Biochemist: What are the two sequences?

Structural biologist: The target is the CRAL-TRIO domain of Dictyostelium discoideum neurofibromin-A: FDECTHMLERSRFLFQGPNDKNDRSVFYLIVNRVKPEVFDNVNPLIAHIFKVMDICVNSPYTLVVDMSWAHISNDLKKAIFTHLPKLAEIFSRKYKKNIDKIFIVHPSAYTRAVIYFMSAFTSRKLKRKIHDIYNWKDLSQYIDIENIALPETSKDFITKSY

The starting design is an 85-residue minibinder: MSSLVDLLEYLIEAVKSDDNFQSADEEYIKEVVAALKEYIEVAKGFSLAEQKQVAKRLARFLRKRKVFSSGKAIEALEKFADEEE

Predicted starting complex, target first:
């Protein structure tokens, strides 16, 4: 129990960064840091999400989902989809109301599937809040560039545009 | 319906035909169907116990949210989740 909570905290896969240009809270989900073991104990995972996010989600907020360098193994896919209905229920109940923008950095087909599942079965308006980002510096339209809290390795990601 | 895959295929048909989805644009429906197809591919690797757990949670979520005007797909998920192994 304490080891699982400690692992979740040390991984830094979900954290709050500096506010955006509209003074909204900004949260970062770093997918490359999410290991399948995160889902071994779903209750500590949910408690960790609440700990990070609950203070600030009563006002409009922004979510940055970073897919840079993310390799989503079959084990991780299985873990996510096993728990997806529960995660969708929590999102619908607690986090959907005040989400303003969702930025998907270097998106994949898998990311789109999760997002469209969430939009169809939580809120159809969610699609309009989703913005694909292929160059991390384009976030500077929304978050002052010095405040963009992406990992340095994510900022080094080179996306082929060909 | 004998598997979670079959039930997710039934959900695809429900998304295409249910009154609650009739006002959505065609491209949105296509993307939701594609998302359910990705769910199906992952679900092919679930054990029977995992399939029943997911079916139960999915039925509860869909019913609570009143996602579909018809209860038929949700009832199928519930029946599958409650069957003896």
């Amino acid at each position: 129990f304490d080891e699982c909570t400690h692992m979740l905290e040390r991984s830094r896969f979900l954290f709050q960064g500096p506010n955006d240009k509209n003074d909204r809270s900004v949260f970062y989900l770093i997918v490359n840091r999410v290991k399948p073991e995160v889902f071994d104990n779903v209750n500590p995972l949910i408690a960790h999400i609440f700990k990070v996010m609950d203070i600030c989600v009563n006002s409009p907020y922004t979510l940055v989902v970073d897919m840079s360098w993310a390799h989503i193994s079959n084990d991780l896919k299985k873990a996510i989809f096993t728990h997806l209905p529960k995660l969708a229920e929590i999102f619908s109940r607690k986090y959907k109301k005040n989400i303003d923008k969702i930025f998907i950095v270097h998106p994949s087909a898998y990311t789109r599937a999760v997002i469209y599942f969430m939009s169809a079965f939580t809120s159809r308006k969610l699609k309009r809040k989703i913005h694909d980002i292929y160059n991390w510096k384009d976030l500077s339209q929304y978050i002052d560039i010095e405040n963009i809290a992406l990992p340095e390795t994510s900022k080094d990601f080179i996306t082929k545009s060909y | 319906m004998s598997s979670l895959v079959d039930l997710l295929e039934y959900l695809i048909e429900a998304v295409k035909s249910d009154d609650n989805f009739q006002s959505a644009d065609e491209e949105y429906i296509k993307e939701v169907v594609a998302a359910l197809k990705e769910y199906i591919e992952v679900a092919k690797g679930f054990s029977l116990a995992e399939q029943k757990q997911v079916a139960k949670r999915l039925a509860r979520f869909l019913r609570k949210r009143k996602v579909f005007s018809s209860g038929k797909a949700i009832e199928a998920l519930e029946k599958f989740a409650d069957e003896e192994e």

Biochemist: Where do they meet?

Structural biologist: The binder's second and third helices lie against two largely helical stretches of the target, Lys77 to Ser92 and Ala113 to Arg124. Target Phe81, Phe117 and Phe121 offer hydrophobic surface, bordered by charged Lys78, Glu89 and Arg124. The structures are models, so every effect on binding is a prediction, not a measurement.

Biochemist: With that design as the baseline, what do the binder substitutions p.Val54Leu and p.Arg65Asp do?

Structural biologist: Val54 rests on target Thr82. Arg65 hydrogen-bonds to target Ser92 and the Thr122 backbone, near the like-charged Lys96. The mutant ranks far lower. Leu54 adds contact with Pro85, but Asp65 only grazes Ser92 and Phe121. Losing arginine's hydrogen bonds may outweigh any relief of repulsion.

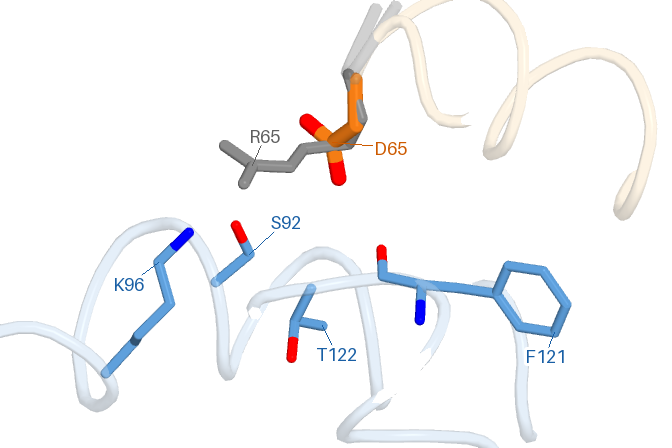
Position 65 in p.Arg65Asp near Ser92, Lys96 and Thr122, with the old side chain gray, the new one orange and target residues blue. Here and below, any dashes link polar atoms that lie close in one sampled model; the text counts only contacts that most of the models share.

Biochemist: What about p.Val54Ala with p.Arg57Asn?

Structural biologist: Val54 meets target Thr82, while Arg57 hydrogen-bonds to target His83 and touches Pro85. This pair is predicted to strengthen binding and becomes the baseline. Ala54 keeps its contact, and Asn57 hydrogen-bonds to the Thr82 backbone while staying against Pro85. Shorter side chains may let the helices settle together, though neither substitution is isolated.

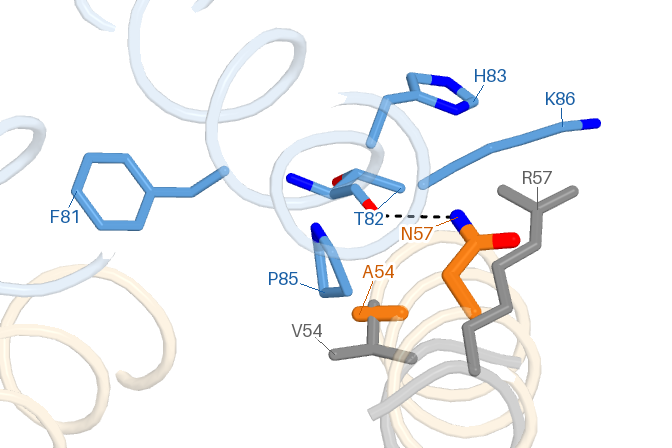
The p.Arg57Asn and p.Val54Ala sites beside target Thr82, His83 and Pro85.

Biochemist: And p.Asn57Asp with p.Arg65Thr?

Structural biologist: Asn57 bonds to the target's Thr82 backbone, and Arg65 to its Ser92 and the backbones of Phe121 and Thr122. Affinity is expected to fall. Asp57 touches Pro85 and Lys86 but loses the hydrogen bond, probably because a carboxylate cannot donate one. Thr65 holds on only to Phe121.

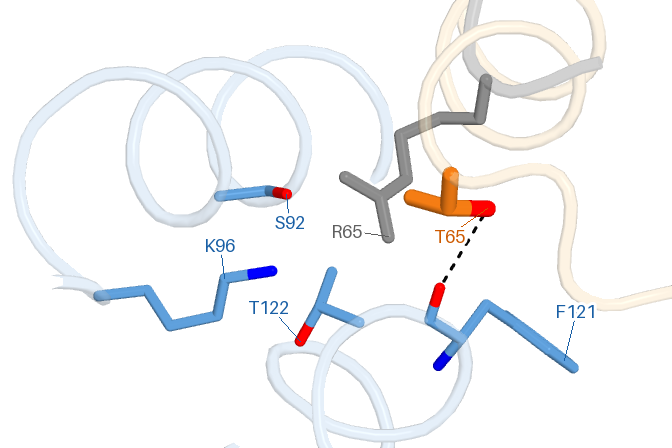
The p.Arg65Thr site with target Ser92, Lys96, Phe121 and Thr122.

Biochemist: How does p.Asp25Tyr with p.Leu36Phe fare?

Structural biologist: In the baseline, loop residue Asp25 forms a salt bridge with target Arg124, and Leu36 in helix 2 leans on target Phe121. Predicted binding weakens sharply. Tyr25 finds no lasting partner, and Phe36 still meets just Phe121, so a charge pair seems to be spent for nothing.

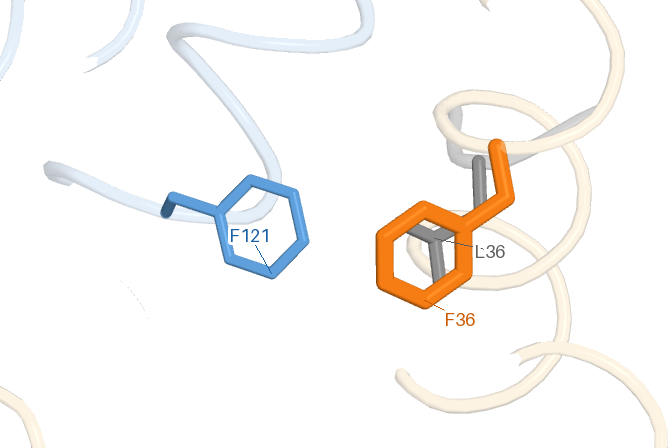
The p.Leu36Phe site next to target Phe121.

Biochemist: Suppose we combine p.Val42Ile and p.Phe61Val?

Structural biologist: Val42 touches target Lys77 and Phe81, and Phe61 spans target Pro85, Ala88, Glu89 and Phe121. That is expected to reduce affinity greatly. Ile42 adds Lys78, but Val61 no longer reaches Ala88. Valine probably leaves empty some space that the ring fills.

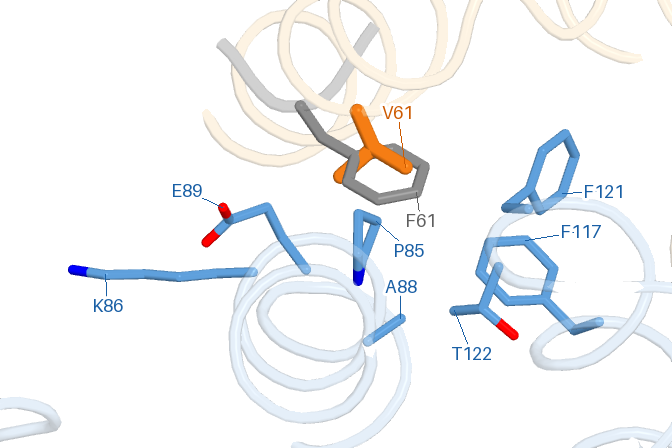
The p.Phe61Val site among target Pro85, Ala88, Glu89 and Phe121.

Biochemist: What happens with p.Glu27Asp and p.Arg65Ser?

Structural biologist: Glu27 just brushes target Arg124, while Arg65 bonds to target Ser92, Phe121 and Thr122. The mutant ranks well below the baseline. Asp27 makes no stable contact and Ser65 scarcely meets Phe121, suggesting that serine is too short to replace arginine's bonds.

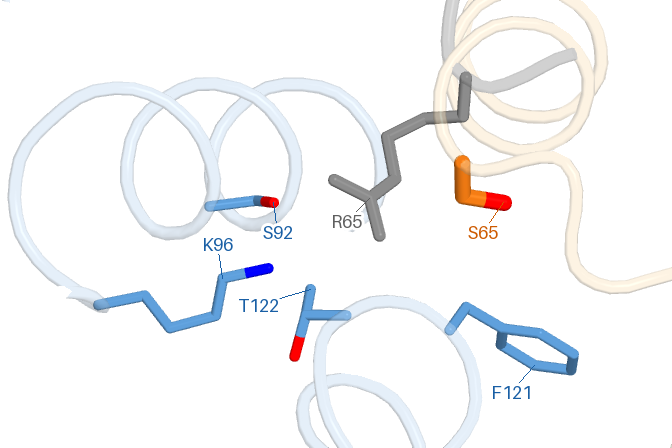
The p.Arg65Ser site facing target Ser92, Phe121 and Thr122.

Biochemist: And p.Glu27Asn with p.Glu50Phe?

Structural biologist: Glu27 is marginal to target Arg124, whereas Glu50 in helix 3 forms a salt bridge with target Lys78. Binding is predicted to be much weaker, and the model cannot place this binder reliably. Phenylalanine cannot form that bridge, which is a plausible cause, but there are no trustworthy new contacts to check.

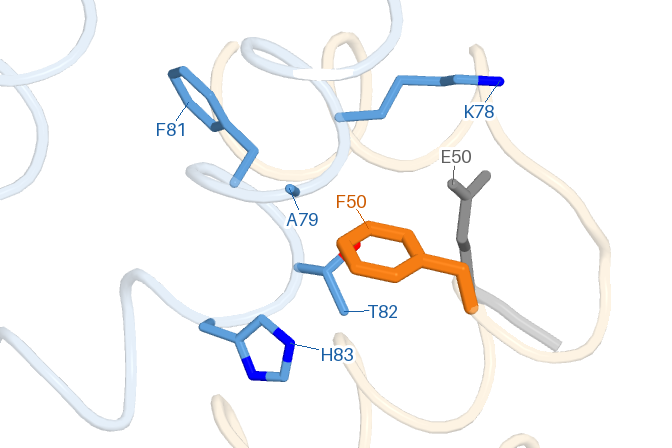
The p.Glu50Phe mutant laid onto the baseline pose, near target Lys78, Phe81 and Thr82.

Biochemist: What of p.Ala35Phe with p.Lys64Arg?

Structural biologist: Ala35 sits against target Tyr116, and Lys64 against target Glu89. Together the substitutions rank lower. Phe35 reaches target Phe81, Leu84, Ala113, Phe117 and Phe121, but binder Leu36, Tyr39 and Phe46 each lose an aromatic contact, and Arg64 disengages. The new ring may displace existing packing more than it adds to it.

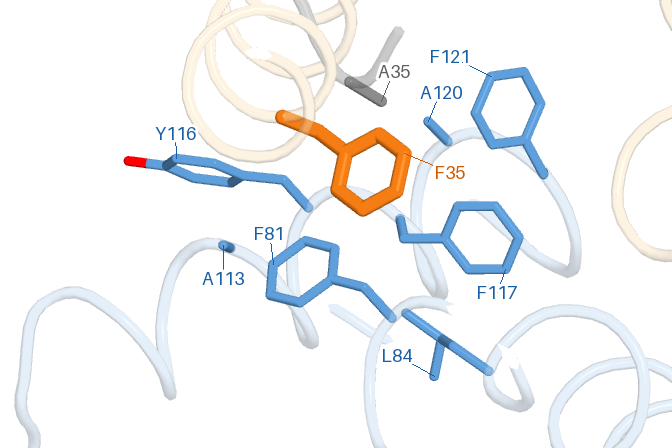
The p.Ala35Phe site amid target Phe81, Tyr116, Phe117 and Phe121.

Biochemist: How about p.Phe46Asn with p.Ala54Ser?

Structural biologist: Phe46, in the loop between helices 2 and 3, covers target Lys78, Phe81 and Thr82, and Ala54 also meets Thr82. A large drop in affinity is expected. Ser54 gains a hydrogen bond to Thr82, but Asn46 only skims Lys78. The bond probably cannot repay the lost hydrophobic cover.

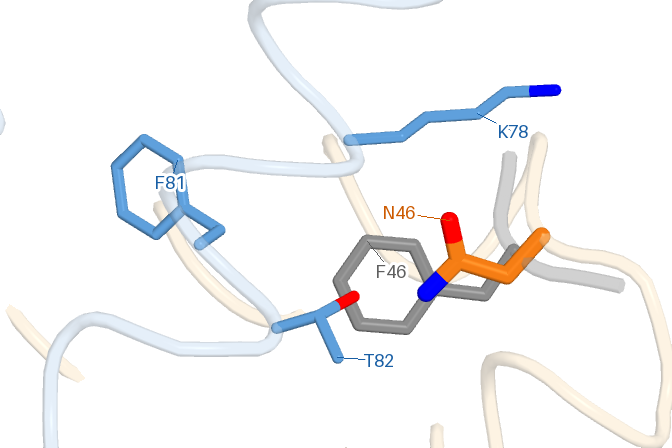
The p.Phe46Asn site by target Lys78, Phe81 and Thr82.

Biochemist: And p.Gly45Leu with p.Ala54Leu?

Structural biologist: Gly45 hydrogen-bonds through its backbone to target Lys78, and Ala54 adjoins target Thr82. These are predicted to weaken binding considerably. Leu45 touches Asn74 and Lys78 without that bond, and Leu54 stays on Thr82. Binder Phe46 loses Phe81 and Thr82, so the extra bulk may prop this end open.

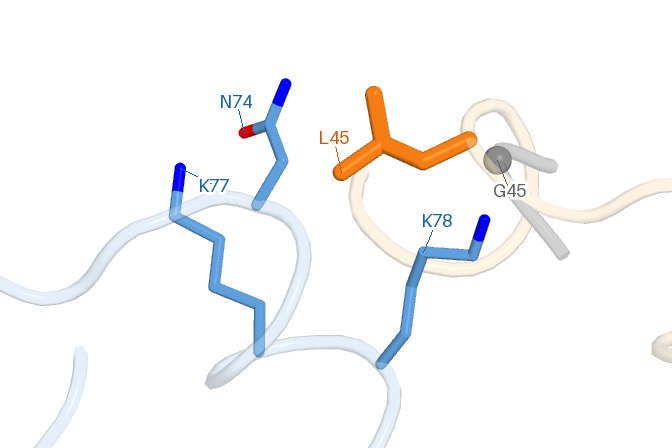
The p.Gly45Leu site alongside target Asn74, Lys77 and Lys78.

Biochemist: What does p.Tyr28Phe do alongside p.Ala54Ser?

Structural biologist: Tyr28 in helix 2 hydrogen-bonds to the target's Ala120 backbone and lies against Arg124, while Ala54 contacts target Thr82. The ranking falls steeply. Phe28 keeps only Arg124, and Ser54 touches Thr82 without bonding this time. The missing hydroxyl is a likely cost, though serine may contribute.

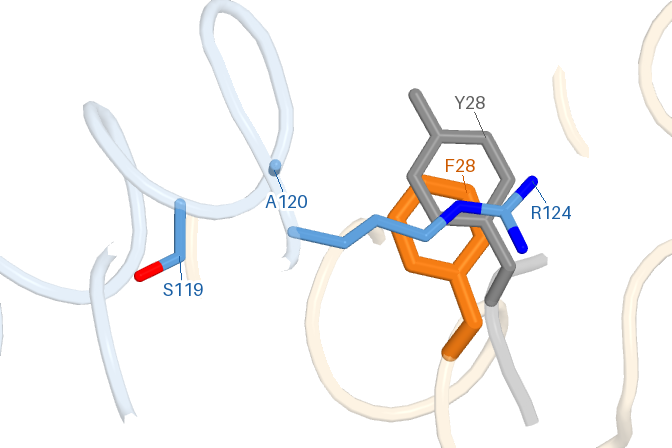
The p.Tyr28Phe site with target Ser119, Ala120 and Arg124.

Biochemist: What about p.Asn57Ser with p.Val67Ile?

Structural biologist: Asn57 bonds to the target's Thr82 backbone and meets Pro85, and Val67 lightly touches target Phe121. The mutant ranks much lower. Ile67 sits more fully against Phe121, but Ser57 retains only Pro85. As with aspartate, the lost backbone bond may be the price.

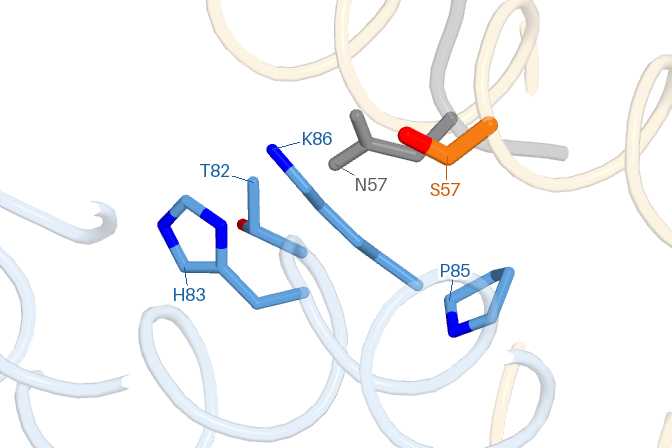
The p.Asn57Ser site near target Thr82, His83 and Pro85.

Biochemist: And p.Asp25Ser with p.Ala54Gly?

Structural biologist: Asp25 pairs with target Arg124, and Ala54's methyl rests on target Thr82. The combination is expected to reduce affinity. Both new residues hardly reach those partners. The salt bridge is gone, and glycine may also loosen helix 3.

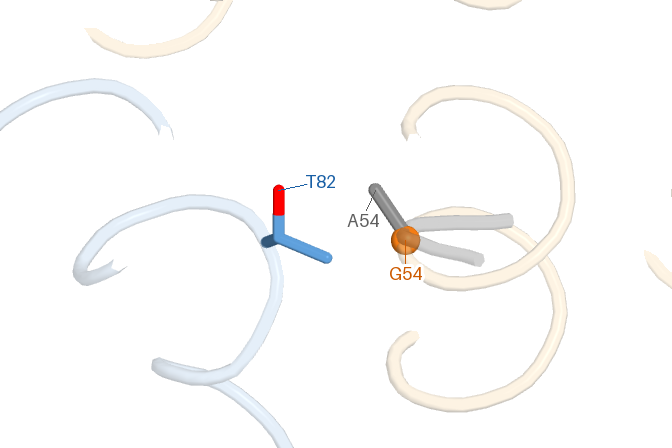
The p.Ala54Gly site opposite target Thr82.

Biochemist: How do p.Leu8Phe and p.Ala43Leu fare?

Structural biologist: Neither Leu8 in helix 1 nor Ala43 in helix 2 makes lasting contact with the target. The mutant ranks higher and becomes the baseline. Phe8 remains off the interface, and Leu43 only brushes target Phe81. Binder Glu38 gains target Tyr116, Tyr39 gains Leu84, and Asn57 bonds to His83, while some other contacts lapse. The direct contacts hardly explain the result, but the binder's own core may pack better.

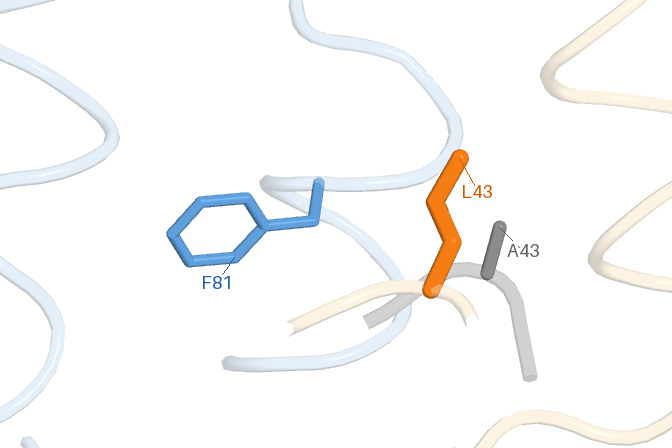
The p.Ala43Leu site near target Phe81.

Biochemist: What about p.Phe46Glu with p.Arg65His?

Structural biologist: Phe46 lies against target Lys78 and Phe81, and Arg65 bonds to the target's Phe121 backbone. Predicted binding weakens markedly, and no dependable pose emerges. Charging a hydrophobic contact and shortening the arginine could both hurt, but the model cannot show how.

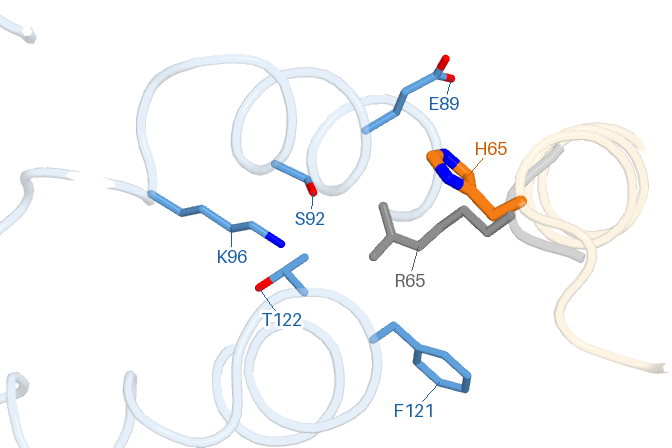
The p.Arg65His mutant laid onto the baseline pose, near target Ser92, Lys96 and Phe121.

Biochemist: Which design comes out best overall?

Structural biologist: The one carrying p.Leu8Phe, p.Ala43Leu, p.Val54Ala and p.Arg57Asn. It ranks far higher than the start, and its interface is modeled with confidence: MSSLVDLFEYLIEAVKSDDNFQSADEEYIKEVVAALKEYIEVLKGFSLAEQKQAAKNLARFLRKRKVFSSGKAIEALEKFADEEE

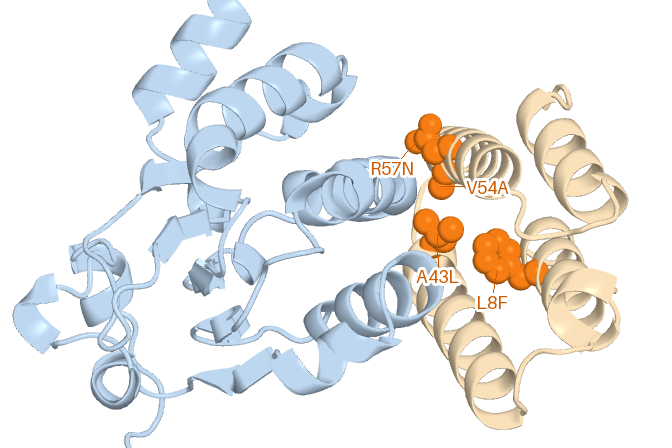
The final complex, with the target pale blue, the binder pale orange and side chains that differ from the start as orange spheres.

Biochemist: So what does this target want from a binder?

Structural biologist: Every mutant pairs substitutions, so individual preferences are inferences. The predictions favor a hydrophobic center, with binder Tyr39, Phe46 and Phe61 supplying rings and Leu36, Leu58 and Leu62 filling in around target Phe81, Pro85, Phe117 and Phe121. They favor hydrogen-bond donors that reach the target's backbone: Tyr28 to Ala120, Asn57 to Thr82 and Arg65 to Phe121. At the rim, they favor acidic Asp25 and Glu50 opposite target Arg124 and Lys78.

Binder position 54 does best in designs with alanine, and larger hydrophobic residues at 8 and 43 appear helpful together. The predictions argue against bulk at 35 and 45, shrinking the rings at 46 and 61, removing those rim charges, and shortening Arg65, despite the like charge of target Lys96 nearby.